The surface this nanobody covers is a mostly helical patch on a DinB-like domain-containing protein from Bacteroidota. Two stretches of helix and their adjoining loops place leucines and isoleucines among polar and charged side chains. All structures and binding changes described here come from computation, and none has been observed experimentally.

Target sequence: MKKVAKENLIQLSGMLQLISKEQYTQNSEILSGSSVGQHIRHILEFYLLLVSGSFSGIISYDKRQRDKQIEENPLIALETIDRLLKGIDTLDLGQTVKFEGDFTTDGSHDNFTASSVGRELAYCIEHSIHHQAIIKAGLIGLGLSALTDEDFGVAYSTIRYRKNQCAQ

Starting nanobody sequence: DVQLQASGGGSVQAGGSLRLSCVASQNTLFNFLYGWYRQVPGSQRERVALIGYNRKAYAGSVEGRFTISRDNAKNSIYLQMNNLKPEDSAVYYCRAMGYDTYWGQGTQVTVSS

Structure prediction before any mutation:
């Protein structure tokens, strides 16, 4: 699972190396008024909170810092990916943790659910793929589809299915 | 193994200039980001400048004074430091970032008032 997360982060880095700061921060109707940079920041902050929360024993994605530098500068996003590649190597996937979430709109009820670092890493991977699919749609709408490859934002089960069809 | 060799540090009066160099022992084209970082004893390393494929980023404290550059033919990155201030005194480290990350050994920069 660590290898999968690291491959996911490297795939993000490929797009980030090519996208301009202007393209990265451009708001888009297809992205519901948000930017590629905001989606990238969201992906990376989930991974960052997993790494830090594994250290404290409590993982809460609601407590993101929303670091403006990550969403405004693709080079800062790339530096963050490099930090995450090391941080993921430090994880103990078997470690039990508490997941803290508030599923109310007014913040009136906090829940702690038993989880593990490995389960939360799987969640971060799927969360990334979901946001990558949104980013890909936004890039196509901006005429920038060349910034991503065929597998960007595609579930791993779908990639395996495509490979098996070529073998048939 | 890739090794990074940083050089060009030294002592200079405030307002002066230095040029730091960082040479890789072999091609690092698979790394997606290069940078310069600095550290004062007792503090964490801080970002100074980053260079990607064709884009640059700077810490606010050095923007307009420092310029990062890259020469792929020489496997080198550089930091031109102009209008140096005493607060720029630190050990400077170069870094190649990507799937494999490499640090250079530091080069001392000392700026006298």

Residues are numbered sequentially along each chain, not by an antibody scheme. Every mutation is in the binder, and each trial is compared with the current lead, initially the starting design.

Trial 1. In the binder's CDR2, Arg55 hydrogen-bonds to the backbone of target Leu16, Gln17 and Ile19. In CDR3, the Gly98 backbone bonds to target Asp82, and Tyr99 rests on target Ile10. What do R55K, G98K and Y99E do together?

Result: They are predicted to weaken binding greatly and are dropped. No reliable pose emerges. Lysine may be unable to reproduce arginine's spread of hydrogen bonds, but the other mutations could also be responsible.

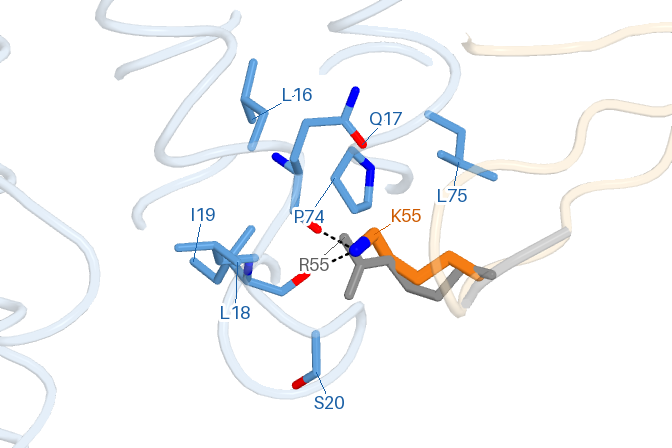
R55K near target Leu16, Gln17 and Ile19, with the old side chain gray, the new one orange and target residues blue. The close-ups each come from a single predicted structure, whose polar contacts are dashed; the text counts only contacts that most of the models share.

Trial 2. Binder Phe32 in CDR1 lies against target Ser13, Gln17 and Leu78, Arg55 bonds to the target backbone, and Ala57 grazes target Asn73 and Leu75. How does a design with F32W, R55N and A57D fare?

Result: It is expected to be a stronger binder and becomes the current lead. Trp32 extends to target Ile81, Asn55 bonds to the backbone of target Ile19 and Lys21, and Asp57 bonds to target Asn73. Binder Asn54 also gains a bond to the target Leu18 backbone. A broader ring and short polar groups plausibly suit the helices and loops respectively, though the credit is shared.

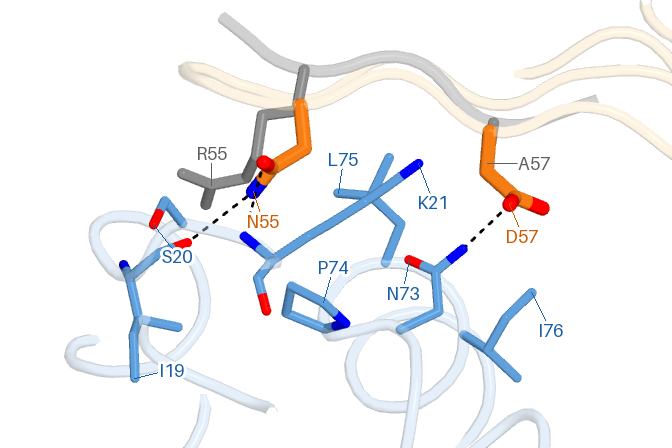
R55N and A57D beside target Ile19, Lys21, Asn73 and Leu75.

Trial 3. Binder Asn55 bonds to the backbone of target Ile19 and Lys21, while Gly98 just brushes target Asp82. What follows from N55Y and G98Y?

Result: The pair is computed to be highly unfavorable, and the lead stays. The binder has no dependable placement, perhaps because one or both rings need more room than these sites offer.

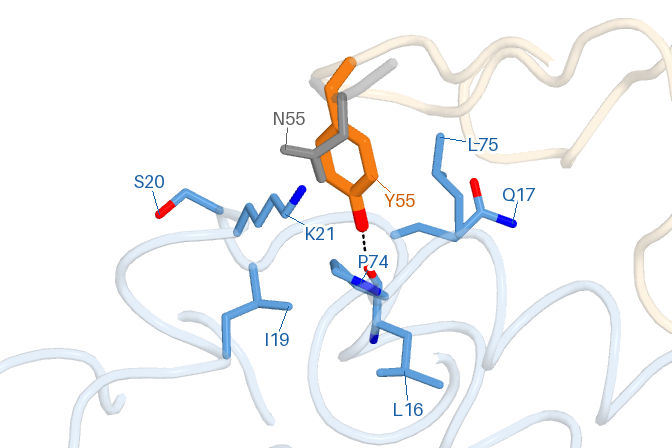
N55Y with target Ile19, Ser20 and Lys21.

Trial 4. Binder Asp57 hydrogen-bonds to target Asn73, and Thr101 to target Asp82 and Lys86. What is the effect of D57Q and T101N?

Result: Binding is predicted to weaken sharply, so neither is kept. Asn101 preserves its predecessor's bonds. The longer, neutral Gln57 lies against target Asn73, Leu75 and Ile76 without the hydrogen bond, and binder Trp32 leaves target Ser13. Position 57 is therefore the likelier culprit.

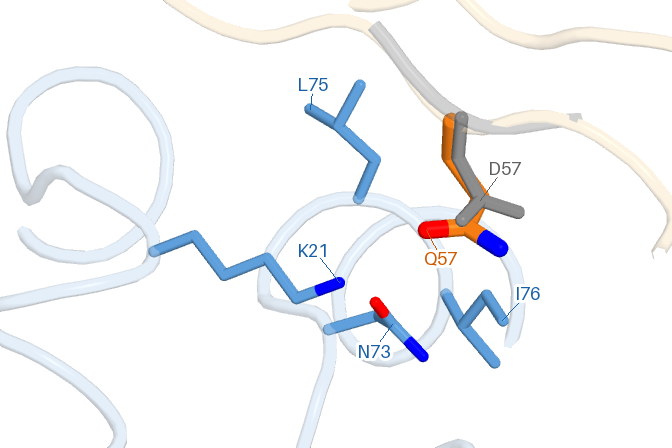
D57Q among target Asn73, Leu75 and Ile76.

Trial 5. Binder Leu33 nestles against target Leu75, Leu78 and Glu79, and Ile51 skims Leu75. How do L33K and I51V affect binding?

Result: They are predicted to be very harmful and are discarded. No convincing complex forms in the model. Burying lysine's charge between target leucines would probably be costly, even with Glu79 nearby.

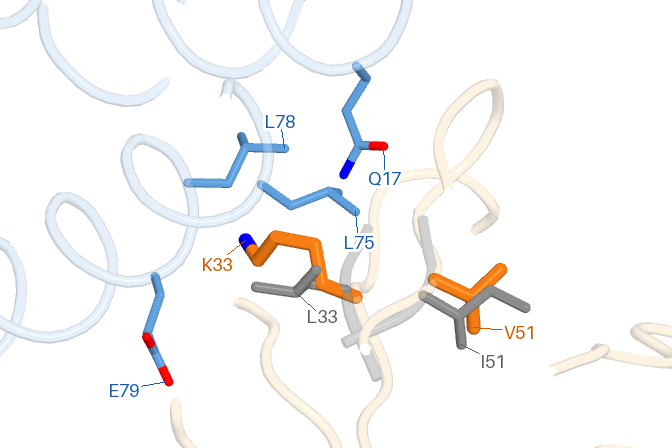
L33K and I51V near target Leu75, Leu78 and Glu79.

Trial 6. Binder Trp32 covers target Ser13, Gln17, Leu78 and Ile81, Asp57 bonds to target Asn73, and Arg95 forms a salt bridge with target Asp82. What happens with W32Y, D57N and R95Q?

Result: This variant is expected to be a weaker binder, leaving the lead unchanged. Tyr32 retains only Gln17 and Leu78, Asn57 lacks the hydrogen bond, and neutral Gln95 hardly reaches Asp82. Any of these losses could contribute.

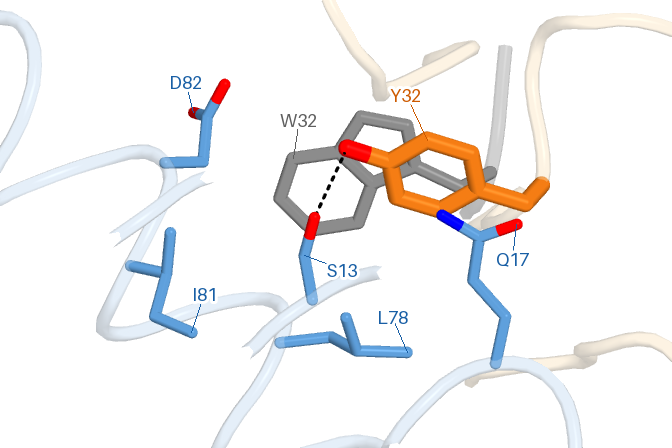
W32Y facing target Ser13, Gln17, Leu78 and Ile81.

Trial 7. Binder Asn54 bonds to the backbone of target Leu18, and Tyr99 rests on target Ile10. What comes of N54V and Y99E?

Result: The mutations are predicted to strengthen binding, and both enter the current lead. Val54 sits against target Leu18 and Ser20, binder Asn55 picks up Ser20, and Glu99 still touches Ile10. Nonpolar contact with Leu18 may be worth more than the lost hydrogen bond, although valine's effect is not isolated.

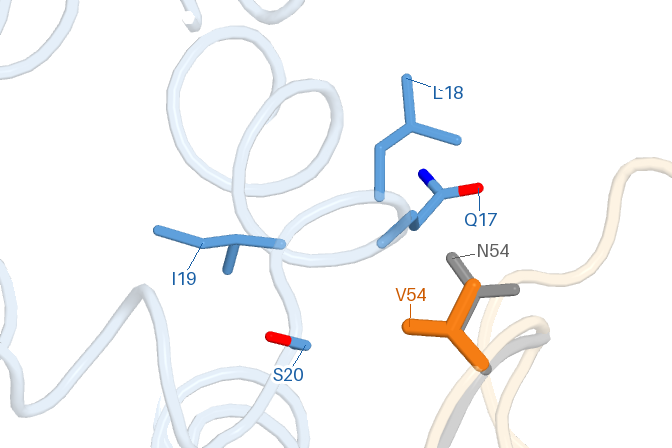
N54V beside target Leu18 and Ser20.

Trial 8. Binder Lys56 bonds through its backbone to target Lys21, and Thr101 bonds to target Asp82. How do K56T and T101I compare?

Result: The combination is computed to be unfavorable and is set aside. Thr56 keeps the backbone bond. Ile101 touches target Asp82 and Lys86 but has no hydroxyl to offer, which probably makes it a poor partner for these charges.

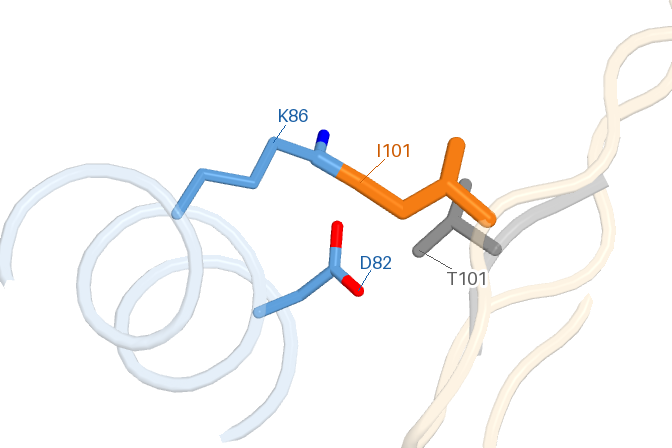
T101I next to target Asp82 and Lys86.

Trial 9. Binder Met97 leans on target Asp82, to which Thr101 hydrogen-bonds. What do M97N and T101Y change?

Result: A weaker binder is expected, so the lead stands. Asn97 still touches Asp82, but Tyr101 lies against target Lys86 and makes no bond to Asp82. Its hydroxyl may sit too far out to replace threonine's.

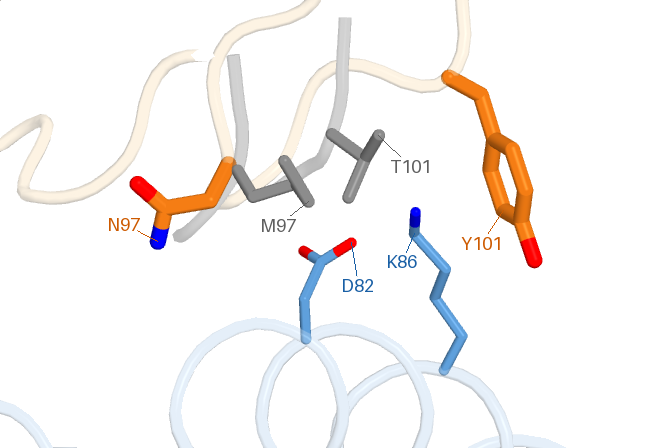
T101Y and M97N near target Asp82 and Lys86, with the old binder laid onto the new pose.

Trial 10. Binder Leu50 contacts target Leu75, the Lys56 backbone bonds to target Lys21, and Arg95 pairs with target Asp82. What is the outcome of L50A, K56L and R95H?

Result: They are predicted to weaken binding substantially and are not retained. Leu56 keeps the backbone bond, but Ala50 scarcely reaches Leu75 and His95 has no lasting contact. Binder Trp32 also loses target Ser13, Gln17 and Leu78. Shortening the side chains at 50 and 95 may loosen the whole interface.

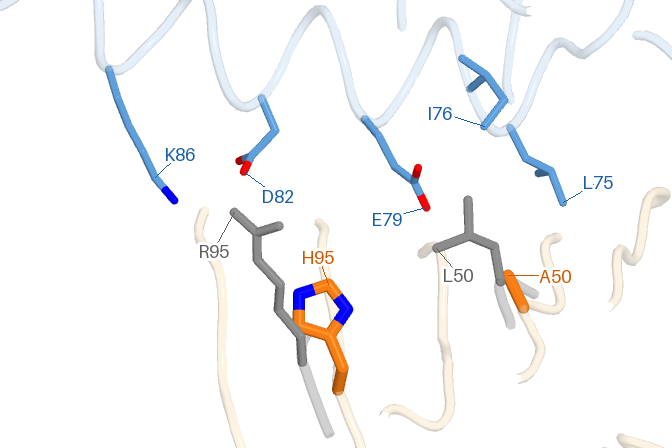
R95H and L50A with target Leu75, Glu79, Asp82 and Lys86.

Trial 11. Binder Leu33 and Leu50 both meet target Leu75, while Val54 lies on target Leu18 and Ser20. How does the design respond to L33W, L50Y and V54K?

Result: The set is computed to be strongly unfavorable, and the lead is unchanged. Trp33 keeps leucine's partners and Tyr50 adds target Ile76 and Glu79. However, Lys54 leaves Leu18, and binder Trp32 loses target Ser13, Gln17 and Leu78. The added bulk may lever CDR1 out of position.

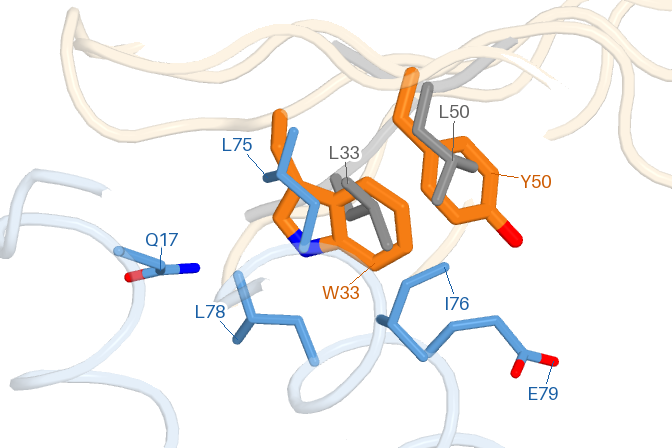
L33W and L50Y against target Leu75, Ile76, Leu78 and Glu79.

Trial 12. Binder Leu33 sits on target Leu75, Leu78 and Glu79, and Met97 on target Asp82. Asp57 now forms a salt bridge with target Lys21 as well as bonding to Asn73. What do L33N, D57F and M97K do?

Result: A far weaker binder is expected, and none carries forward. The pose is too uncertain to read. A polar group among leucines and a ring in place of a charged partner are both plausible mismatches.

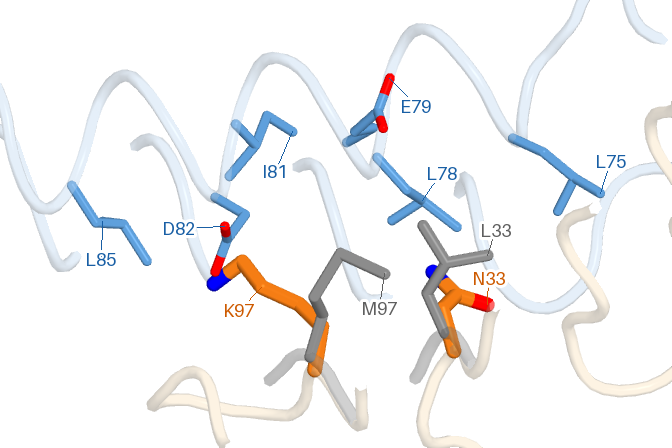
L33N and M97K near target Leu75, Leu78 and Asp82, with the variant laid onto the earlier design's pose.

Trial 13. Binder Gly52 grazes target Leu75, Asp57 engages target Lys21 and Asn73, and Gly98 skims target Asp82 and Leu85. What follows from G52S, D57Y and G98Y?

Result: These are predicted to be severely harmful and are dropped. Ser52 makes only glancing contact, Tyr57 trades polar bonds for packing on target Asn73, Leu75 and Ile76, and Tyr98 finds no stable partner. Binder Trp32 loses target Gln17 and Leu78, and Thr101 its bond to Asp82, suggesting that the larger residues shift the binder.

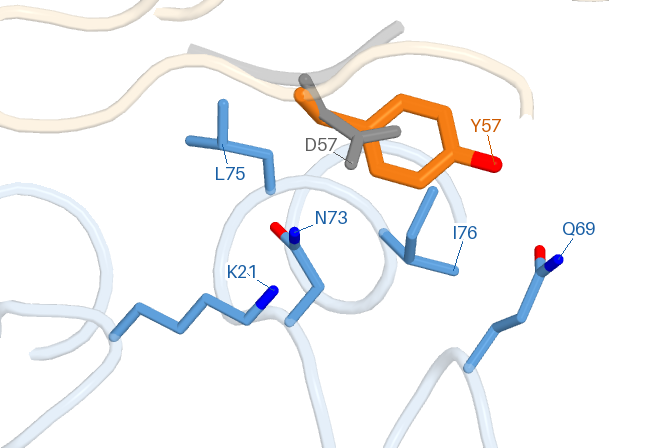
D57Y with target Lys21, Asn73, Leu75 and Ile76.

Trial 14. Binder Leu33 lies against target Leu75, Leu78 and Glu79, and Asn55 bonds to the backbone of target Ile19 and Lys21. What is the effect of L33K with N55H?

Result: Binding is predicted to weaken drastically, so the lead remains. As with the earlier L33K variant, no trustworthy pose is found. Lysine is thus a suspect again, though histidine may also fit the target loop poorly.

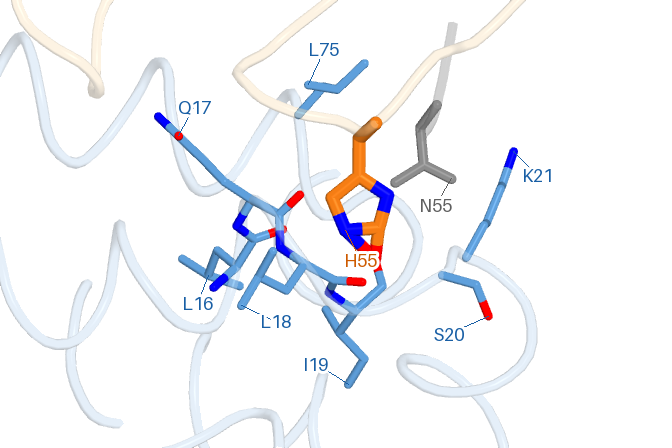
N55H beside target Ile19, Ser20 and Lys21.

Trial 15. Binder Ile51 brushes target Leu75, Tyr53 rests on target Gln17, and the Lys56 backbone bonds to target Lys21. How do I51L, Y53R and K56T fare?

Result: Together they are computed to be favorable, making this the current lead. Leu51 has no persistent target contact, Arg53 only grazes Gln17, and Thr56 skims Leu75 without the backbone bond. These contacts do not explain the gain. The presence of K56T here does cast more suspicion on T101I in trial 8.

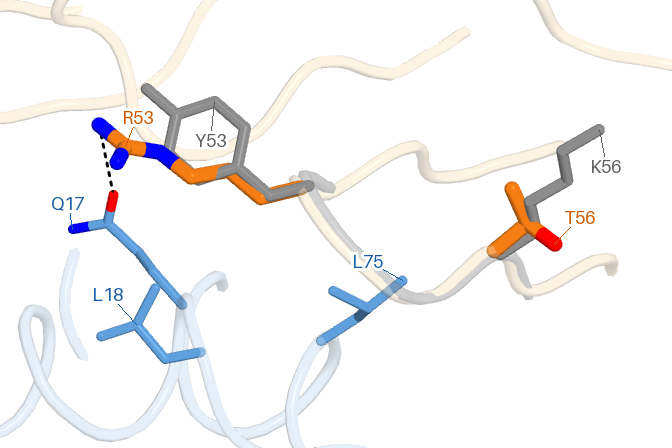
Y53R and K56T near target Gln17, Leu18 and Leu75.

Trial 16. Binder Trp32 now spans target Ile10, Ser13, Gln17, Leu78, Ile81 and Leu85. Arg53 grazes target Gln17, and Gly98 skims target Asp82 and Leu85. What happens with W32F, R53N and G98S?

Result: The variant is expected to be a weaker binder and is not adopted. Asn53 gains a hydrogen bond to Gln17, and Ser98 stays at the margin. Phe32 touches Asp82 but gives up Ile10, Ile81 and Leu85, a loss of nonpolar contact that may outweigh the new bond.

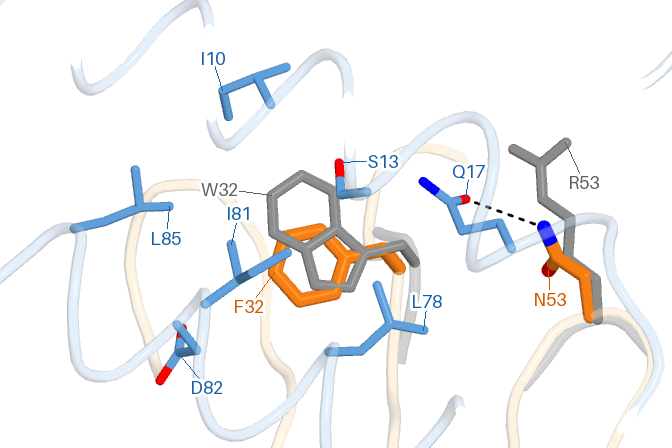
W32F and R53N with target Ile10, Gln17, Ile81 and Leu85.

Trial 17. Binder Leu50 contacts target Leu75, and Asp57 bonds to target Asn73. What do L50F and D57G bring?

Result: They are predicted to be very harmful, and the lead holds. No credible pose is obtained. Phenylalanine may crowd Leu75, while glycine removes the side chain that bonded to Asn73.

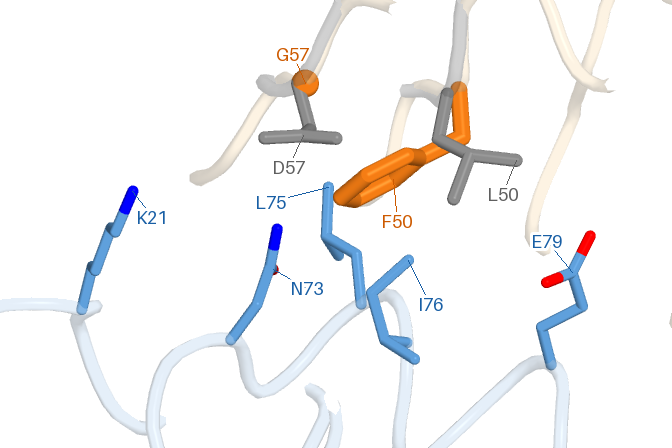
L50F and D57G near target Asn73, Leu75 and Ile76, with the variant laid onto the earlier design's pose.

The best design overall comes from trial 15 and carries F32W, I51L, Y53R, N54V, R55N, K56T, A57D and Y99E. It is expected to be a much stronger binder than the start, and its interface is modelled with confidence.

Final nanobody sequence: DVQLQASGGGSVQAGGSLRLSCVASQNTLFNWLYGWYRQVPGSQRERVALLGRVNTDYAGSVEGRFTISRDNAKNSIYLQMNNLKPEDSAVYYCRAMGEDTYWGQGTQVTVSS

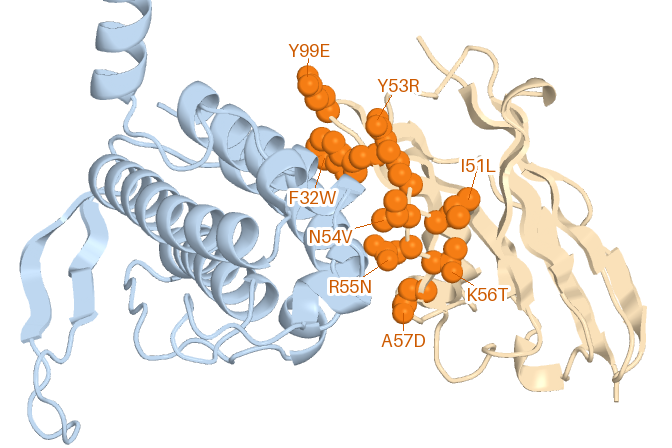
The final complex, with the target pale blue, the binder pale orange and side chains that differ from the start as orange spheres.

Because mutations always came in groups, the preferences at single positions are inferences. On the target's helices, the predictions favor tryptophan at binder position 32, bridging target Ile10 and Gln17 to Leu78, Ile81 and Leu85. They also favor leucines at binder positions 33 and 50 against target Leu75. Along the target's loops, they favor compact binder side chains: nonpolar Val54 on Leu18, Asn55 bonding to the backbone of Ile19 and Lys21, and Asp57 bonding to Asn73.

The target's acidic residues call for positive charges and hydrogen-bond donors. Binder framework residues Tyr37 and Arg47, never varied here, engage target Glu79. Binder Arg95 and Thr101 hold target Asp82 with Met97 alongside, even though Arg95 lies near the like charge of target Lys86.

The predictions argue against smaller rings at binder position 32, polar or bulky residues at 33, alanine or aromatics at 50, rings at 55, replacing Gly98, and giving up the polar bonds at 57, 95 or 101.